Client: The target is a tail terminator protein, and my binder is an 84-residue minibinder.

Target sequence: MTVEALVFPDTRAALFDLIDGTTHLDESVRVVYRLQADEETGGIKGPFPVVHVYVTGGTSGYIDRVDRATIDVYAEGEQAVNVLESISASILGSDIETPSGYLDRIDSDVTPADVPYQSDTLNRATATFLVTSRPIL

Starting binder: SSEEELEEKLEEVLEVAEKLLEAFENGDEEAYSEASEELANLLKGMSAKDFNELMDMFEEVIAGDPNPDFRMYVITQIWIEVHA

What is the site like?

Consultant: It spans strands carrying target H52, Y54 and V55, a loop region from R34 to I44, and R12 on a helix. The binder meets it with helices 3 and 4. Every structure and effect on binding I describe is computed, with no measurement behind it. Each design is compared with the parent, meaning the best design so far.

Client: What does Y73→F do?

Consultant: Binder Y73, in helix 4, rests against target H52 and Y54 and hydrogen-bonds to Y54 and R124. The edit is predicted to be neutral, so the parent stays. Phenylalanine still touches all those residues, which suggests the hydroxyl is dispensable here.

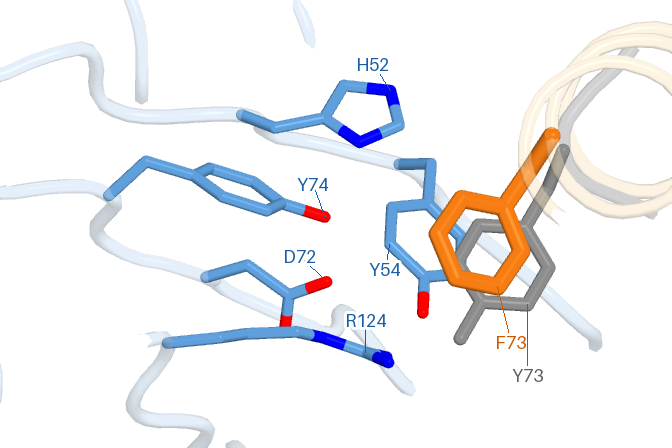
Y73→F, with the old side chain in gray, the new one in orange, and target H52, Y54, D72, Y74 and R124 in blue. The close-ups each come from a single predicted structure, whose polar contacts are dashed; the description keeps to bonds found in a majority of the models.

Client: And I80→T?

Consultant: Binder I80, further along helix 4, lies against target I44 and Y117. The prediction is beneficial, and this design becomes the parent. The smaller, polar threonine only grazes the target, while binder W79 gains contact with target G43 and I44. It may give the tryptophan room to settle, though hydrogen bonds are lost elsewhere and the cause is uncertain.

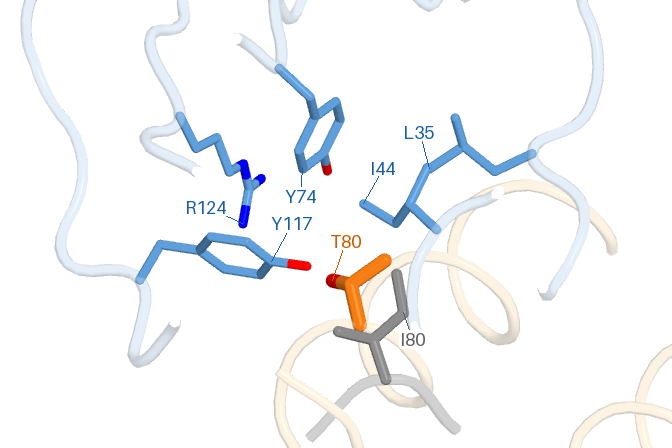
I80→T among target L35, I44, Y74, Y117 and R124.

Client: How about F70→M?

Consultant: Binder F70, early in helix 4, just brushes target Y54. This edit is predicted to be deleterious and is dropped. The flexible methionine fits against target Y54 and T56, so the contacts do not explain the setback.

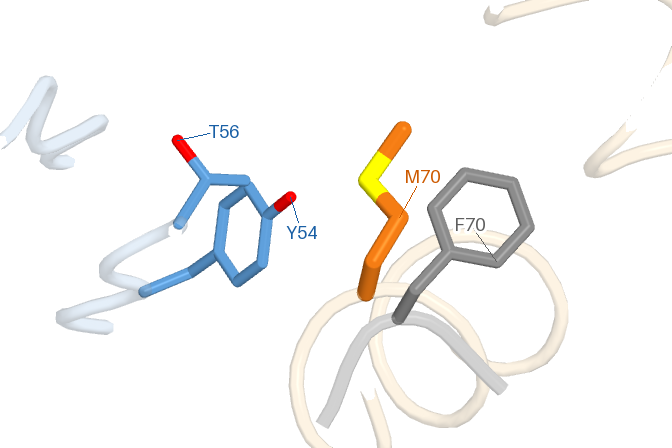
F70→M beside target Y54 and T56.

Client: What happens with T80→F?

Consultant: Binder T80 skims target L35, I44, Y74, Y117 and R124. The predicted effect is neutral, and threonine stays. The ring lies against target L35, A37, G43 and I44, but binder Y73 loses target H52 and D72, and binder W79 loses target G43. Gains and losses may cancel.

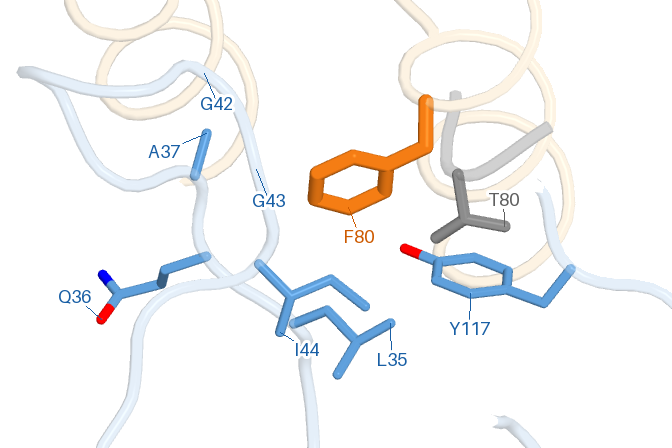
T80→F with target L35, A37, G43, I44 and their neighbours.

Client: What about W79→Q + A84→F?

Consultant: Binder W79, in helix 4, covers target A37, G43 and I44, while the binder's terminal A84 meets target Y117 and Q118. The pair is predicted to be strongly deleterious and is discarded. No reliable bound arrangement emerges. Removing the broad tryptophan ring could be responsible, but so could the added bulk at the terminus.

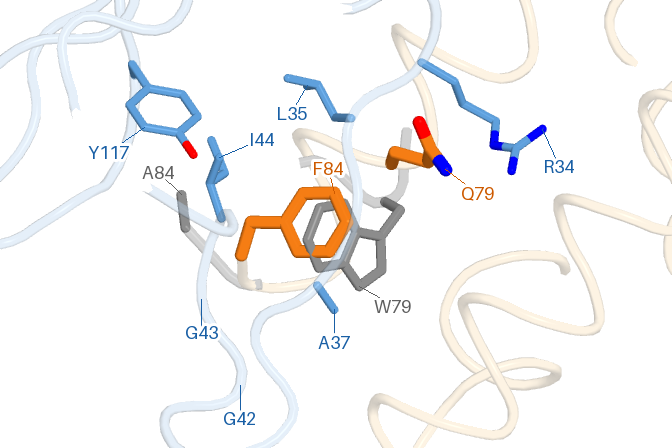
W79→Q + A84→F near target A37, G43, I44 and Y117.

Client: And E37→A + Y73→F + T80→F?

Consultant: Binder E37, in helix 2, has no stable contact. Binder Y73 touches target H52 and Y54 and hydrogen-bonds to D72, and binder T80 sits loosely near target L35 and I44. Together the edits are predicted to be beneficial, and all carry forward. Binder F73 rests on target Y54, and binder F80 on target A37, G43 and I44, where small side chains plausibly let a flat ring approach. Each phenylalanine is neutral alone in its earlier design, and E37→A is never isolated, so no single edit earns the credit.

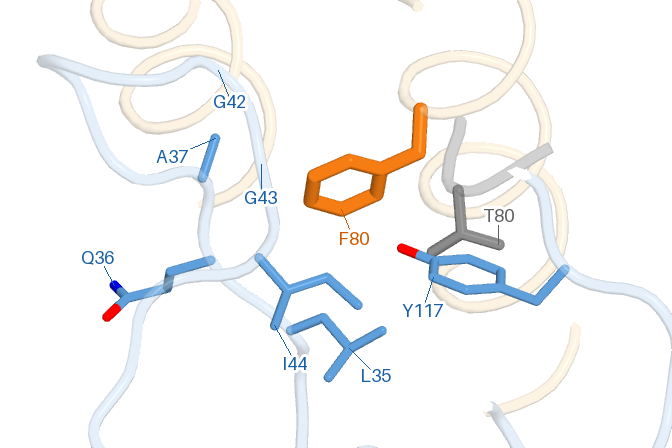
T80→F in the combined design, with target L35, A37, G43 and I44.

Client: What comes of N52→V + D69→T + Q77→R?

Consultant: Binder N52, in helix 3, hydrogen-bonds to the backbone of target A37. In helix 4, binder D69 forms a salt bridge with target R12, touches Y54 and hydrogen-bonds to the V55 backbone, while binder Q77 grazes target L35, Y74 and R124. The prediction is strongly deleterious, so the parent stands. The binder cannot be placed with confidence. Lost polar bonds or a positive charge near target R124 might contribute, but the edits cannot be separated.

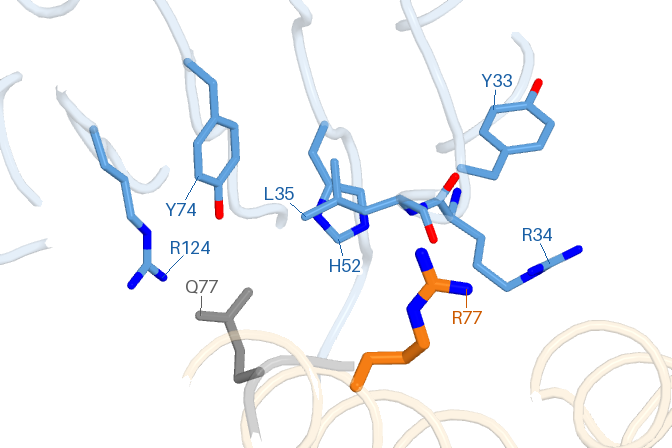
Q77→R, laid onto the parent's pose, near target R34, L35, H52, Y74 and R124.

Client: How does N67→Q fare?

Consultant: Binder N67, in the loop before helix 4, touches target T56 and hydrogen-bonds to its backbone. Lengthening it is predicted to be neutral, and asparagine remains. Glutamine makes no lasting contact, and the bridge from binder D69 to target R12 also goes, so neither interaction seems essential in this design.

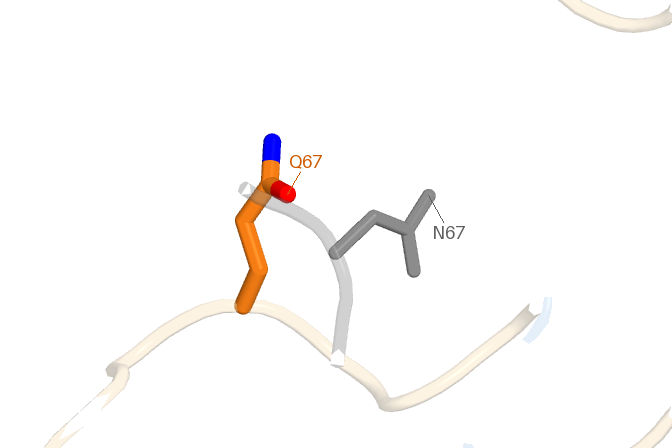
N67→Q, with the old binder laid onto the new pose and no target residue close enough to draw.

Client: And A84→Q?

Consultant: In this parent, binder A84 has no consistent contact. The edit comes out neutral in the prediction and is not kept. Glutamine only brushes target Q118, probably too lightly to matter.

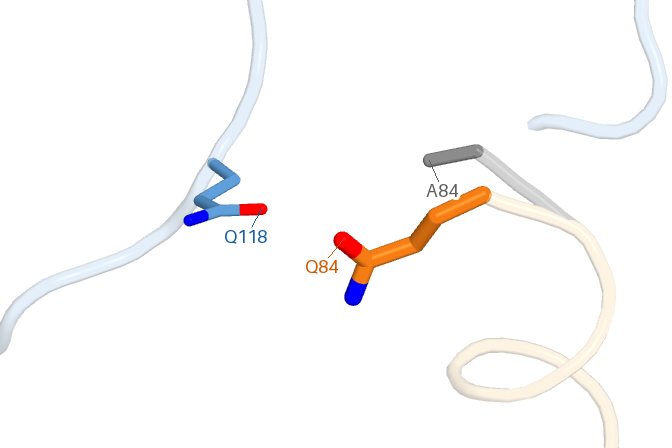
A84→Q beside target Q118.

Client: What about N41→E + F70→M?

Consultant: Neither binder N41, in helix 2, nor binder F70 holds a stable contact now. This pair is predicted to be beneficial and makes the new parent. Binder E41 stays off the target, binder M70 grazes target V55 and T56, and binder D69 and F80 gain packing against target R12 and L35, respectively. F70→M alone is deleterious in an earlier parent, so the difference may lie in N41→E or in the changed background.

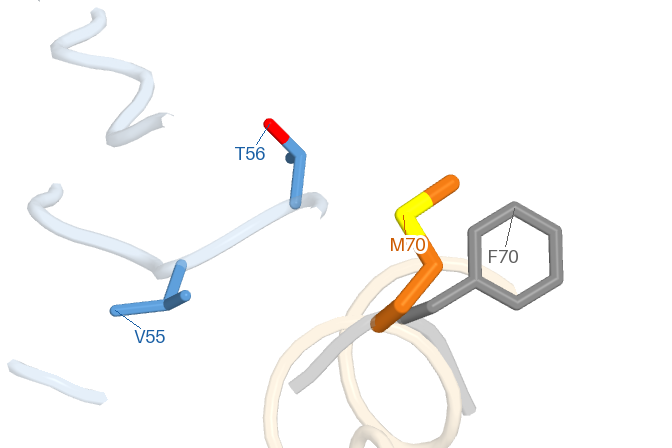
F70→M next to target V55 and T56.

Client: What does I62→M do?

Consultant: Binder I62, in helix 3, has no regular partner on the target. A deleterious effect is predicted, and isoleucine stays. Methionine has no partner either, yet binder D69 loses its contacts with target R12 and Y54. Altered packing within the binder may shift how it sits.

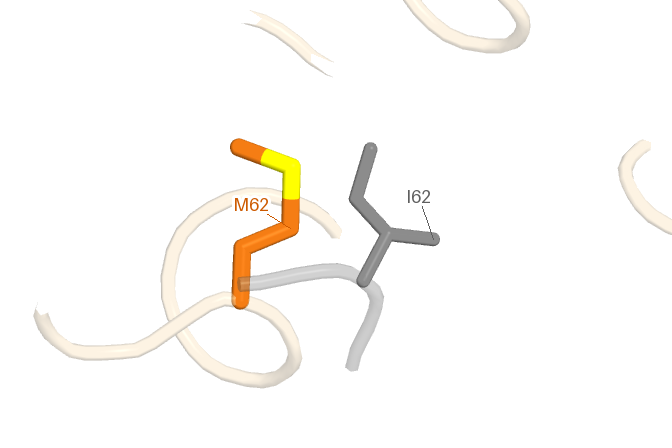
I62→M, with no target residue near enough to show.

Client: And M55→Q + F80→W?

Consultant: Binder M55, in helix 3, lies along target R34, and binder F80 meets target L35, A37, G43 and I44. The design is predicted to be strongly deleterious and is set aside. Those contacts persist, binder Q55 adds a hydrogen bond to the target L35 backbone, and binder W80 reaches target Q36, so the contacts offer no explanation. Burying a polar amide or crowding the loop could each carry a cost.

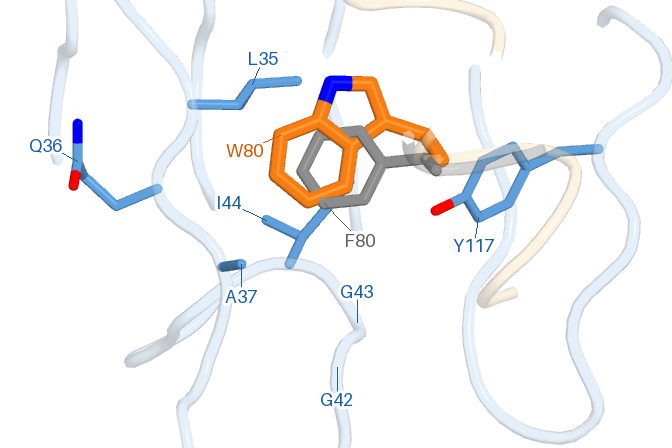
F80→W with target L35, Q36, A37, G43 and I44.

Client: How about K49→Y + D56→W + F73→V?

Consultant: In helix 3, binder K49 touches target E39 and binder D56 forms a salt bridge with target R34. Binder F73 leans on target Y54. The predicted effect is strongly deleterious, and none of the edits is kept. The bound position becomes uncertain. Complementary charges and an aromatic contact disappear together, and any of these losses might matter.

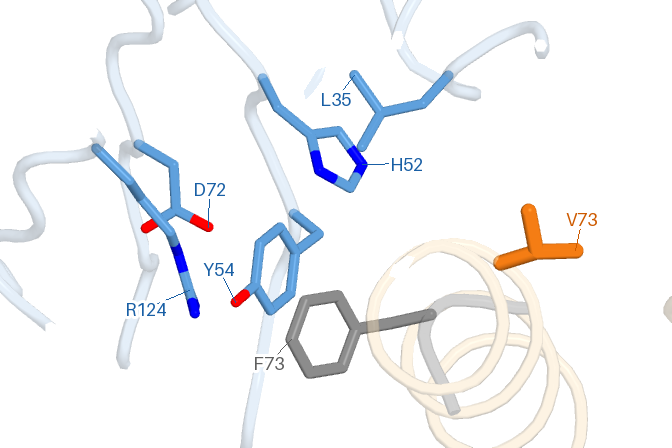
F73→V near target L35, H52, Y54, D72 and R124.

Client: What happens with D69→I?

Consultant: Binder D69 sits against target R12 and Y54, pairing with the arginine's charge and hydrogen-bonding to the V55 backbone. Isoleucine is predicted to be strongly deleterious, so aspartate stays. The new side chain merely skims target V55, and its inability to make either polar interaction is a likely cause.

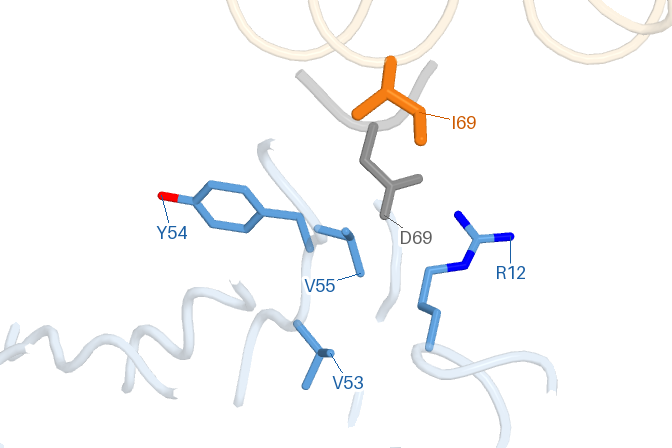
D69→I with target R12, V53, Y54 and V55.

Client: And L39→T?

Consultant: Binder L39, in helix 2, makes no sustained contact with the target. The edit is predicted to be beneficial and joins the parent. Threonine also stays off the target, while binder F80 gains contact with target Q36. An indirect adjustment of the helices is possible, but the contacts explain little.

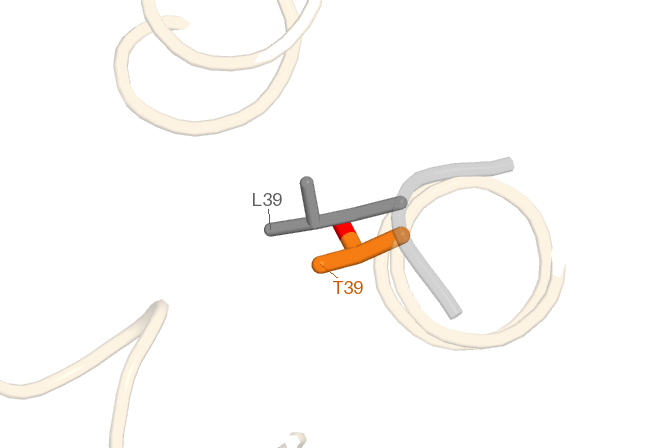
L39→T, with no target residue within drawing range.

Client: What about F51→Y?

Consultant: Binder F51, in helix 3, lightly touches target A37. Adding the hydroxyl is predicted to be deleterious, and phenylalanine remains. Tyrosine makes fuller contact with target A37, but binder Q77 loses a hydrogen bond to target R124, which may outweigh that gain.

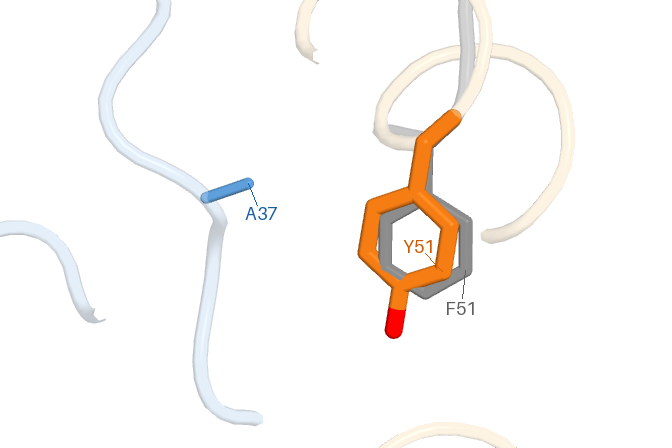
F51→Y beside target A37.

Client: How does D69→A fare?

Consultant: Binder D69 now nestles against target R12, Y54 and V55, with its salt bridge and backbone hydrogen bond in place. The prediction is deleterious, leaving the parent unchanged. Alanine only grazes target Y54 and V55, and binder M70 loses target Y54. A methyl group probably cannot replace the aspartate's reach or polarity.

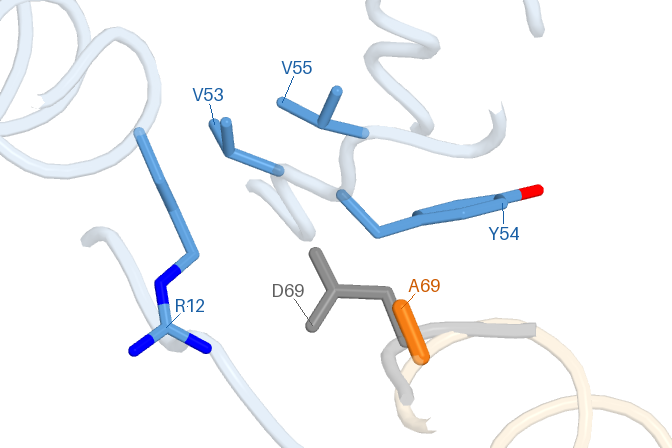
D69→A near target R12, V53, Y54 and V55.

Client: And D69→N?

Consultant: The binder's aspartate starts with the same contacts to target R12, Y54 and V55. Its amide counterpart is predicted to be strongly deleterious and is not adopted. Asparagine keeps target Y54 and the backbone hydrogen bond but loses R12, while binder M70 loses target Y54 and T56. That suggests the charge matters, although it does not explain why alanine costs less.

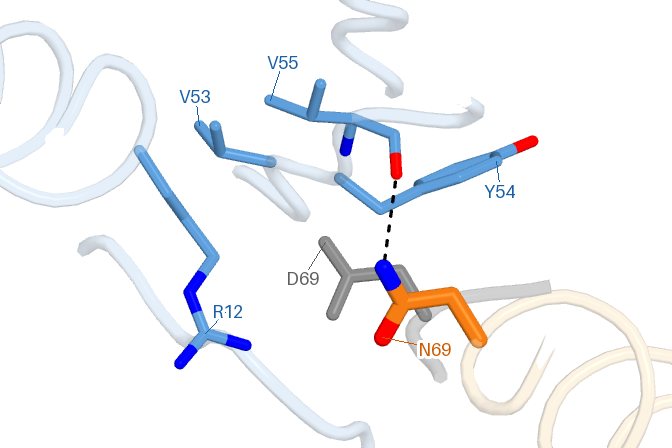
D69→N among target R12, V53, Y54 and V55.

Client: Which design is best overall?

Consultant: The one carrying E37→A + L39→T + N41→E + F70→M + Y73→F + I80→F. Its predicted binding is far better than that of the starting binder, and its interface is modelled with confidence.

Final binder: SSEEELEEKLEEVLEVAEKLLEAFENGDEEAYSEASAETAELLKGMSAKDFNELMDMFEEVIAGDPNPDMRMFVITQIWFEVHA

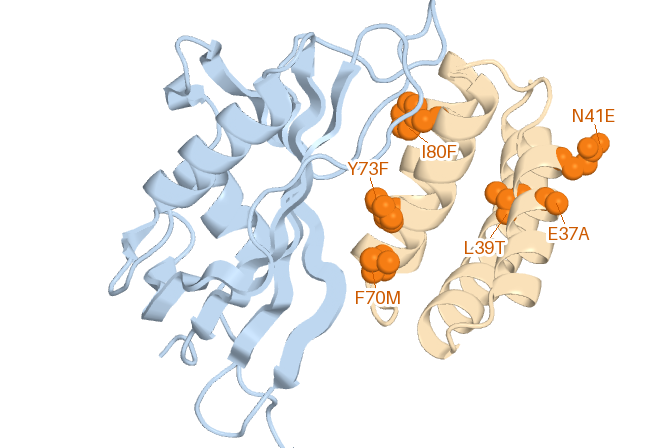
The whole final complex, with the target in pale blue, the binder in pale orange and side chains that differ from the start as orange spheres.

Client: So what does this target want from a binder?

Consultant: The predictions most clearly favor aspartate at binder position 69, facing target R12 and the V55 backbone. Isoleucine, alanine and asparagine all do worse, though the salt bridge may not be the whole reason, since the N67→Q design loses it without penalty.

Along helix 4, the favored design sets nonpolar M70 and F73 against target Y54, lays aromatic W79 and F80 over the target loop from L35 to I44, and hydrogen-bonds Q77 to target R124. The choices at 70 and 80 seem to depend on context. On helix 3, it keeps acidic D56 and E59 at target R34, which binder M55 and M72 also flank. Binder N52 bonds to the target A37 backbone, and binder K49 lies by target E39. Those residues are never edited alone, so their individual worth is unknown.

The predictions disfavor methionine at binder 62, tyrosine at 51, the pairing of Q55 with W80, and combinations that strip away W79 or the polar contacts. Above all, they favor preserving charge pairing beside aromatic packing, and they give no reason to add bulk simply for more contact.